Antibody Fv designs against a Tn5 transposase dimerisation domain

The target is a transposase Tn5 dimerisation domain-containing protein from Paenibacillus: MYSIIAIEILSLTYLARETPDASCALFFKQEEWQVLHRIANRTTVVPDVSPTIHEAVACLAKLGGFLGRKSDGEPGVKVIWKGLRELRIVFENWHSI

The starting Fv, with heavy (HC) and light (LC) chains each numbered sequentially, is: VH: EVQLVQSGAEVKKPGESLKISCKGSGYTFTDYDIHWVRQAPGQRLEWMGSIDTDDGEPAYNQKFKDRFVFSLDTSVSTAYLQISSLKAEDTAVYYCARGYTYFLAYWGQGTTVTVSS VL: DIQMTQSPSSVSASVGDRVTITCSASQGDDYSINWYQQKPGKAPKLLIYHWFLTQSGVPSRFSGSGSGTDFTLTISSLQPEDFATYYCQYYYDDIYTFGGGTKLEIK

A model of the two together, with the target as the first chain:
Amino acid sequence: MYSIIAIEILSLTYLARETPDASCALFFKQEEWQVLHRIANRTTVVPDVSPTIHEAVACLAKLGGFLGRKSDGEPGVKVIWKGLRELRIVFENWHSI
Amino acid sequence: EVQLVQSGAEVKKPGESLKISCKGSGYTFTDYDIHWVRQAPGQRLEWMGSIDTDDGEPAYNQKFKDRFVFSLDTSVSTAYLQISSLKAEDTAVYYCARGYTYFLAYWGQGTTVTVSS
Amino acid sequence: DIQMTQSPSSVSASVGDRVTITCSASQGDDYSINWYQQKPGKAPKLLIYHWFLTQSGVPSRFSGSGSGTDFTLTISSLQPEDFATYYCQYYYDDIYTFGGGTKLEIK
């Protein structure tokens, strides 16, 4: 996969491993992580502060179909990639704010 | 601009076959799936299934696993719905739609199929 | 298969009214609902996706809300062009399920 998404997923998985507690704002614009949070948690309420990279990756995995059961372990790169792709499609179709 | 253009209306007799085309333009055809949705007169929308435009793998709603075949020609950015052994109850409008995972943002204009003796 | 229960099946309203349409899925509360408008002889048009997001070009009077398996489409001030049939669509486990539709008619 030579898409911009493939490069982004490699960077994001590296950051999640190396600095999981850092702000996801290092990777996502405010609009992006707010929408991600709202979709993944089915809420109209956005966080007061940006989520961590670990939390953002969990939301992306959920969007990609990861259930997050205790027996499921951690989400794989494929599921995170699907979630990131879905987030991009969300903004392709969204009316500009 | 994203467009899906379908082939024209068909009038058929029971037992015949038909093939509906859906040509996508204004986007990279293999980046999104093509879905097929049926609407019989006065009825709700009914999802028939989809085809992965990257590898050609179809997924069918179990109700439509017989007589309905999805296919592609990616060289001309076109998806096809083939219906064999037509029955009167196949009378409907057939839509193609572009989607990825959750929702169907772009729709073809629909192909009206009438099956009568 | 997930069944969608959409209510009401029809509603009669006047221009300027607030209209609410409800859609309930038979199971699954972590998946999205999408809303479509269909006018006679025309293809469906996406209005709302992921239960709350508005498709580009859709007027702000349309909004979506929901929790669990219950979802709502609201038109805050009905306009003449809004008389149509509305469908919800639920995605769950690679299956797409449409509600029965709500016909919105002029009073």

Nothing here is measured in the lab; every structure and every outcome is a computed prediction.

The HC Y32→H + LC Y31→T + LC S32→G + LC L53→V variant is set against the starting design, and its predicted binding is better. In CDR-H1, HC Y32 touches target I89 and hydrogen-bonds to E92, whereas the histidine lies against R85. The two CDR-L1 swaps loosen contact with target R42, and the shorter LC V53 leaves target I39 and W94 for V90. The whole Fv shifts, bringing HC D52 into a salt bridge with target K78 and HC Y100 against E86. The new seating may matter more than any one side chain. All four swaps are kept, making this the working design.

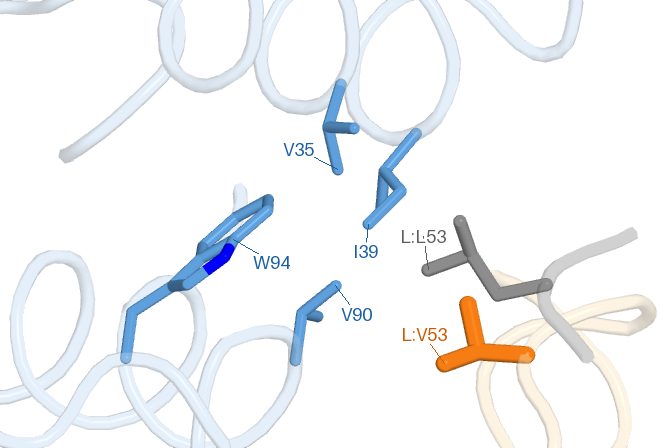
LC L53→V near target I39, V90 and W94, with the old side chain gray, the new one orange and target residues blue. Only one of the repeated predictions is pictured each time, with dashes for its possible hydrogen bonds; the description keeps to bonds found in a majority of the models.

The HC Y100→R + HC Y102→I + HC Y106→H variant is predicted to be a far weaker binder than the working design. In CDR-H3, HC Y100 lies across target R85, E86 and I89, while HC Y102 touches L63 and hydrogen-bonds to the K62 backbone. HC Y106 has no lasting contact. The variant cannot be placed reliably, so its new contacts are unknown, but losing two interface rings is the likely cause.

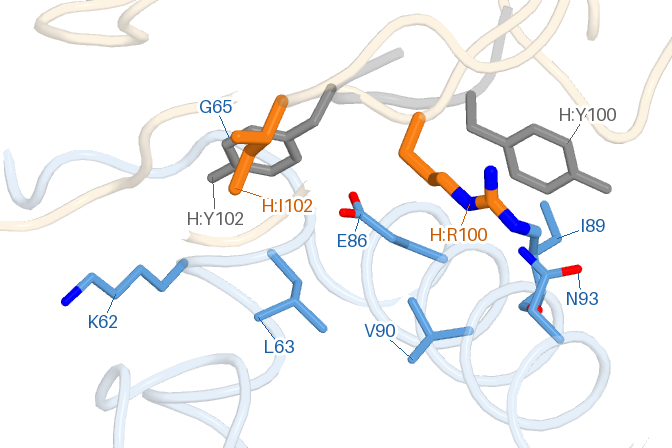
HC Y102→I and HC Y100→R near target K62, L63, E86 and I89.

Should the binder carry HC Y100→V + LC F52→Y, its affinity is expected to fall steeply. Valine keeps target E86 and I89 but loses R85, and HC Y102 lets go of E86. In CDR-L2, the new tyrosine trades contact with target R38 and I39 for a hydrogen bond to the T43 backbone. Either swap could be responsible.

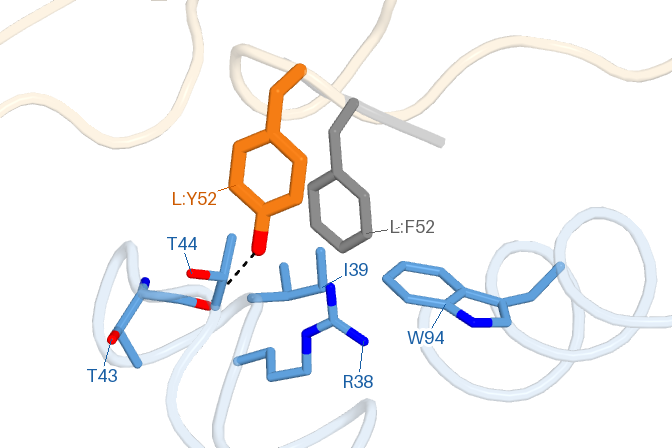
LC F52→Y near target R38, I39 and T43.

For HC G99→T + HC Y100→W + LC Q55→F, computed binding is much weaker than that of the working design. HC G99 only grazes target R85, as LC Q55 does I89. All three swaps add bulk along this target helix and may crowd it, though the variant has no dependable structure to check this against.

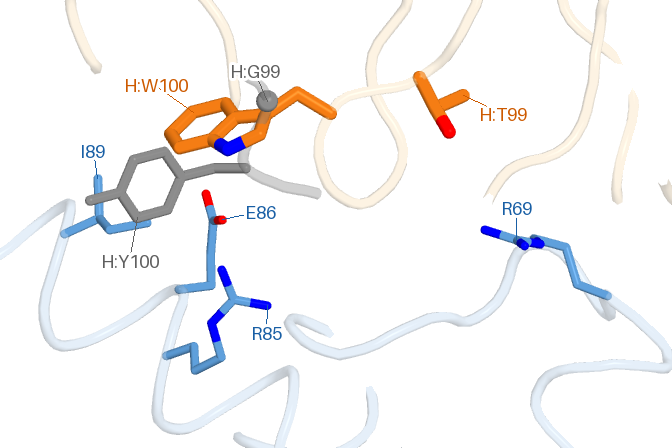
HC Y100→W and HC G99→T near target R85, E86 and I89.

In the LC W51→D + LC F52→Y + LC D94→Y variant, the modelled interaction is strengthened. LC W51 rests against target R42 and T43; the aspartate instead forms a salt bridge with R42, taking over from LC D29. LC Y52 now sits against target I39 and W94, and LC V53 reaches W94 too. Neither residue at LC 94 makes steady contact. A charge partner for the arginine beside a ring on the hydrophobic patch is a plausible explanation, and all three swaps join the working design.

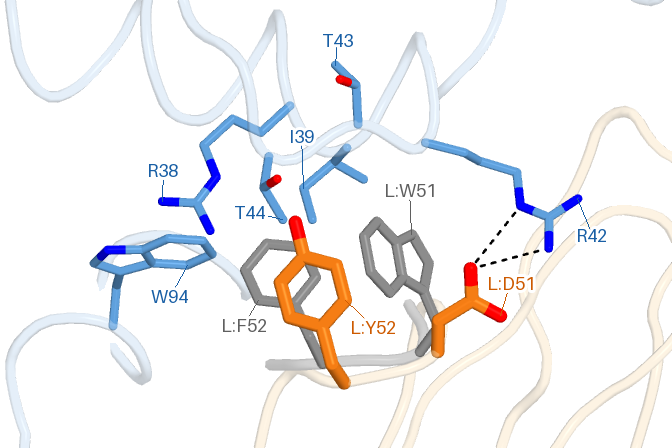
LC F52→Y and LC W51→D near target I39, R42, T43 and W94.

Set against the working design, HC A105→D + LC Q55→A comes out ahead in predicted binding. HC 105 stays clear of the target, and the alanine gives up the glutamine's hydrogen bond to target N93. Framework LC Y49 gains contact with target I89, while LC V53 loses V90. These contacts do not really explain the gain, but both swaps are carried forward.

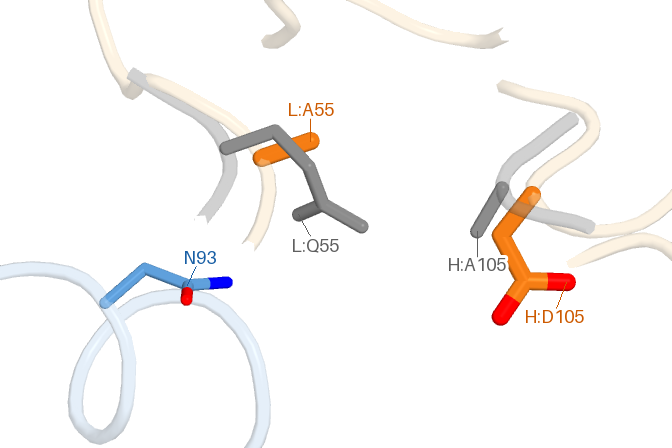
LC Q55→A and HC A105→D, with target N93.

The HC H32→Y + HC Y100→V variant is a much weaker predicted binder than the working design. The restored HC Y32 touches target R85 just as histidine does, but HC V100 again misses that arginine. LC Y49 also loses its packing with target I89, and LC H50 with E86. Suspicion falls on the valine, which has now accompanied a large drop with two different partners.

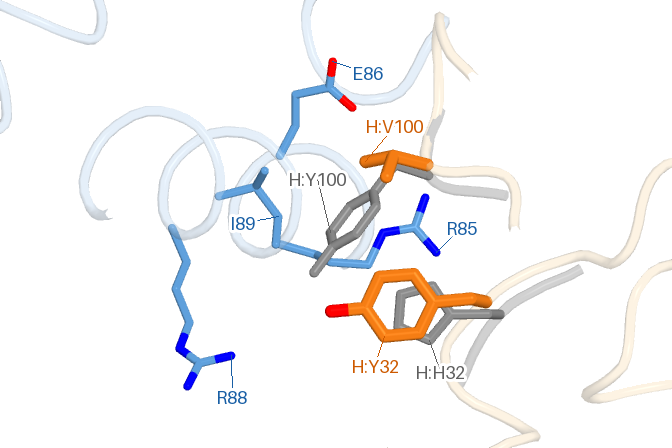
HC Y100→V and HC H32→Y near target R85, E86 and I89.

With HC Y102→R + HC F103→V + LC D51→E + LC Y92→Q, affinity is expected to drop sharply. HC R102 keeps the hydrogen bond to the target K62 backbone but not the ring's packing against K62 and L63. HC V103 scarcely reaches target E86, and LC Q92 leaves L67. LC E51 preserves the salt bridge to target R42, so the three lost aromatic rings are the likelier trouble.

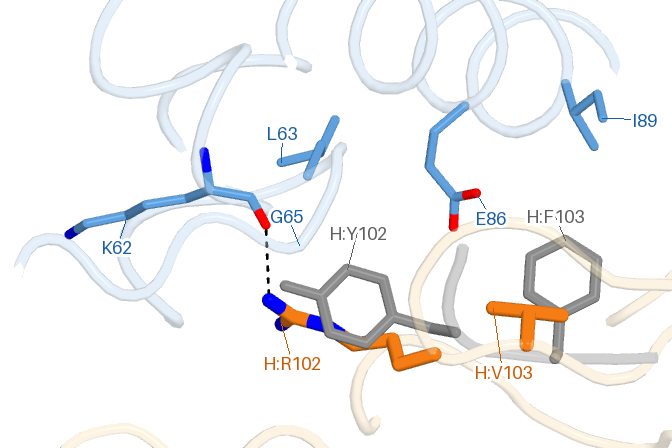
HC Y102→R and HC F103→V near target K62, L63 and E86.

For HC D31→E + LC Y49→N, computed binding is on par with the working design, which stays as it is. Like the aspartate, HC E31 touches target W81 and bonds to R85 through its backbone, an interaction that needs no particular side chain. LC N49 gives up the tyrosine's hydrogen bonds to target I89 and N93 and only brushes V90. New contacts from HC Y102 to target E86 and from LC V53 to V90 may compensate.

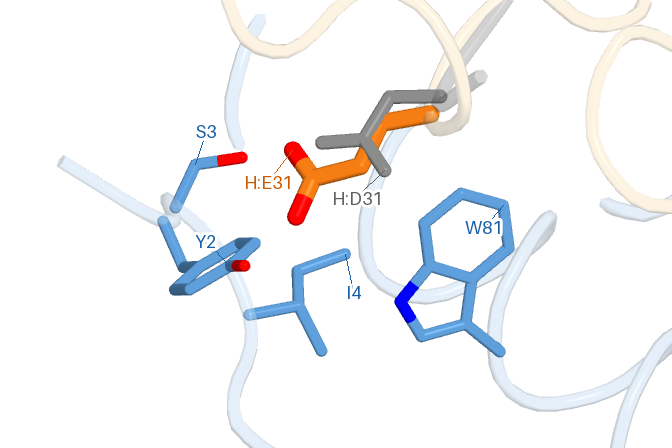
HC D31→E near target W81.

In the HC D52→L + HC T101→S + LC Y49→D + LC Y92→D variant, the predicted interaction is greatly weakened. Leucine cannot keep the salt bridge from HC D52 to target K78. HC T101 nestles against target L63 and G64 and hydrogen-bonds to L63, R85 and E86; serine retains its hydroxyl but lacks its methyl. The two aspartates replace rings that cover target I89, V90 and L67. No trustworthy pose emerges, so the blame cannot be divided.

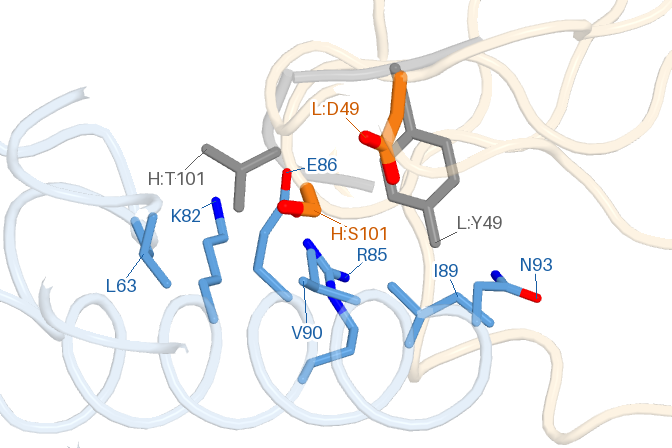
HC T101→S and LC Y49→D, laid onto the earlier design's pose, near target L63, R85, E86, I89 and V90.

Compared with the working design, HC P58→L + HC Y100→V + HC Y102→S + LC Y91→N is far inferior in modelled binding. HC S102 hydrogen-bonds to target E86 but abandons K62 and L63. HC 58 makes no steady contact, and LC 91 loses only a faint one with target G65. This time HC V100 does reach target R85, along with K82 and I89, but not E86. The valine seems unable to span everything the tyrosine covers.

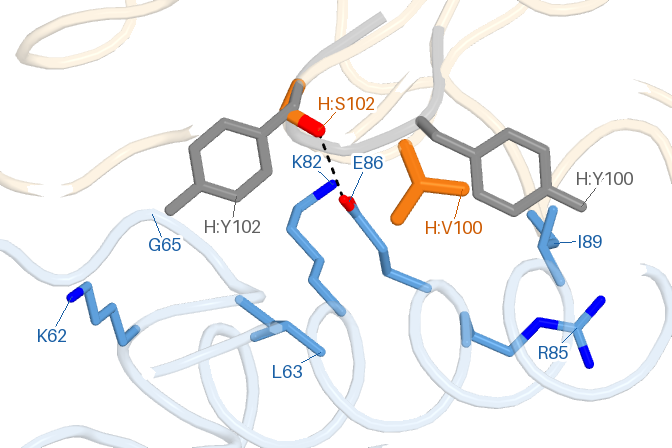
HC Y100→V and HC Y102→S near target K62, L63, R85, E86 and I89.

The HC H32→E + LC Y49→L + LC Y92→L variant is predicted to bind more weakly than the working design. Despite its complementary charge, HC E32 hardly meets target R85. LC L49 keeps target V90 without the tyrosine's hydrogen bonds, and LC L92 loses L67. Since asparagine at LC 49 also loses those bonds without a net cost, the other two swaps may matter more.

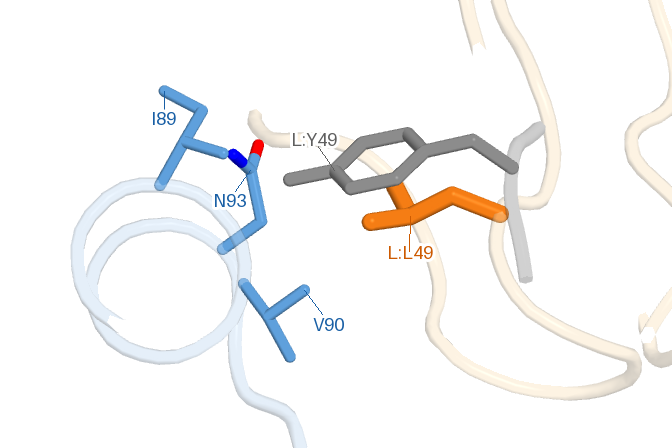
LC Y49→L near target I89, V90 and N93.

Should the binder take LC H50→Y + LC S56→W, its computed affinity falls. LC Y50 keeps target I39 and the hydrogen bond to E86, and adds V90, while LC 56 only skims target N93 either way. Nearby, however, HC F103 loses target E86 and LC Y49 its packing with I89, and the salt bridge from HC D55 to K78 breaks. The larger rings may displace their neighbours.

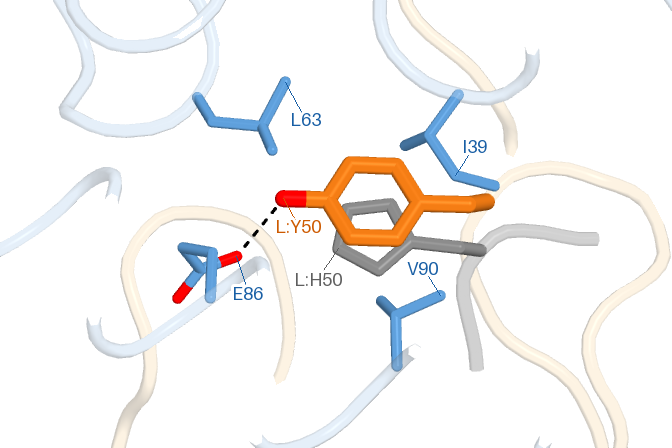
LC H50→Y near target I39, E86 and V90.

For HC D52→H + HC Y100→M + LC D93→L, predicted binding lies far below the working design's. Both aspartates lose their salt bridges, HC 52 to target K78 and LC 93 to R69, although HC D54 picks up K78. Methionine holds target E86 and I89 but not R85. A flexible chain appears to be a poor substitute for the ring, though the lost charges could count as much.

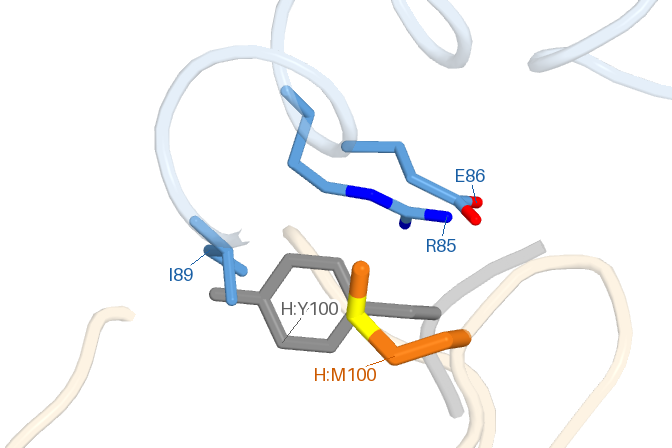
HC Y100→M near target R85, E86 and I89.

In HC D52→E + HC Y100→G + HC Y102→F + LC D51→G, the modelled interaction is much weakened. HC E52 bridges to both target K78 and K82, but the glycines remove nearly all of HC Y100's contact and the LC D51 salt bridge to target R42. HC F102, lacking the hydroxyl, keeps target L63 and meets E86 but loses the bond to the K62 backbone. The extra salt bridge apparently cannot offset these losses.

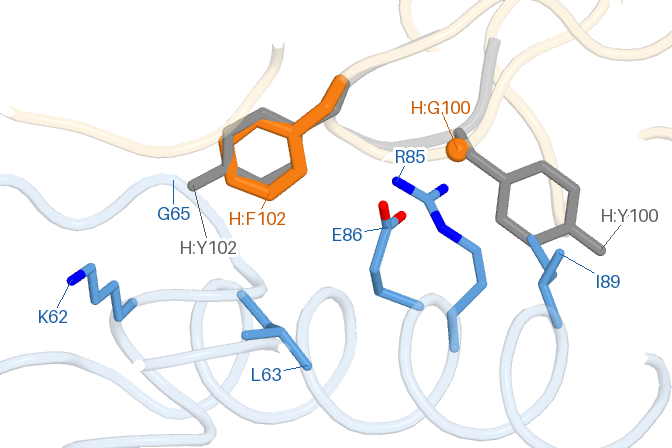
HC Y102→F and HC Y100→G near target K62, L63, R85, E86 and I89.

Against the working design, HC Y100→T + HC Y102→P + LC D29→N is far poorer in predicted binding. HC T100 has no steady contact, HC P102 merely grazes target E86, and HC T101 between them loses its hold on L63. Proline may reshape the loop. LC N29 gains a backbone hydrogen bond to target R42 and two HC aspartates find K82, but the centre of the interface has largely come apart.

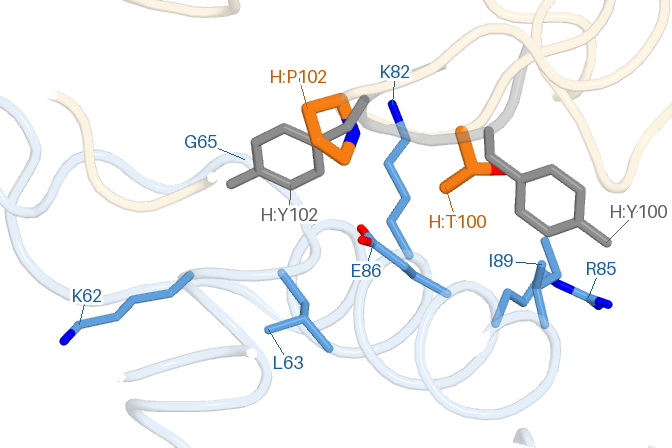
HC Y100→T and HC Y102→P near target K62, L63, R85, E86 and I89.

The best design overall carries HC Y32→H + HC A105→D + LC Y31→T + LC S32→G + LC W51→D + LC F52→Y + LC L53→V + LC Q55→A + LC D94→Y. It is predicted to bind far better than the start, with a confidently modelled interface.

Its sequence is: VH: EVQLVQSGAEVKKPGESLKISCKGSGYTFTDHDIHWVRQAPGQRLEWMGSIDTDDGEPAYNQKFKDRFVFSLDTSVSTAYLQISSLKAEDTAVYYCARGYTYFLDYWGQGTTVTVSS VL: DIQMTQSPSSVSASVGDRVTITCSASQGDDTGINWYQQKPGKAPKLLIYHDYVTASGVPSRFSGSGSGTDFTLTISSLQPEDFATYYCQYYYDYIYTFGGGTKLEIK

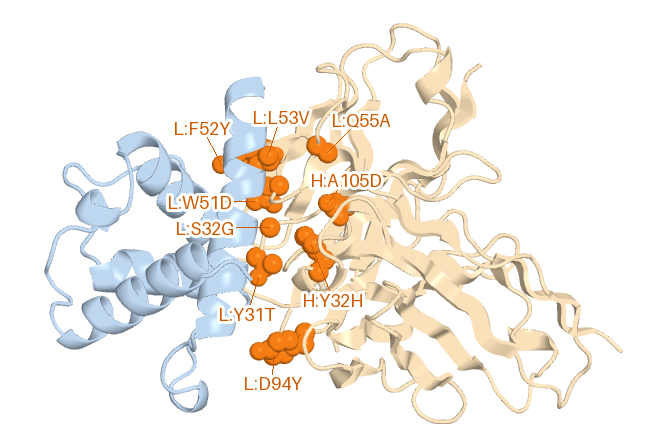
The final complex, with the target pale blue, the binder pale orange and side chains that differ from the start as orange spheres.

The predictions favor a CDR-H3 that keeps HC Y100, T101, Y102 and F103: a tyrosine across target R85, E86 and I89, a threonine bonding to L63, R85 and E86, a second tyrosine at K62 and L63, and a phenylalanine against E86. Around this core they favor acidic side chains facing the target's basic ones, with HC D52 and D55 at K78, LC D51 at R42 and LC D93 at R69. Hydrophobic target residues are covered by LC H50 and Y52 at I39, LC Y52 and V53 at W94, and LC Y92 at L67. LC Y49 makes extensive contact but seems replaceable by asparagine, at least alongside HC E31.

The chief thing to avoid is replacing HC Y100 or HC Y102, since every such variant is predicted to bind far worse. Removing LC Y92, stripping the salt-bridging aspartates of their charge and adding bulk at LC 50, 55 or 56 also look unfavorable. No swap is tested alone, so these preferences are inferred from combinations.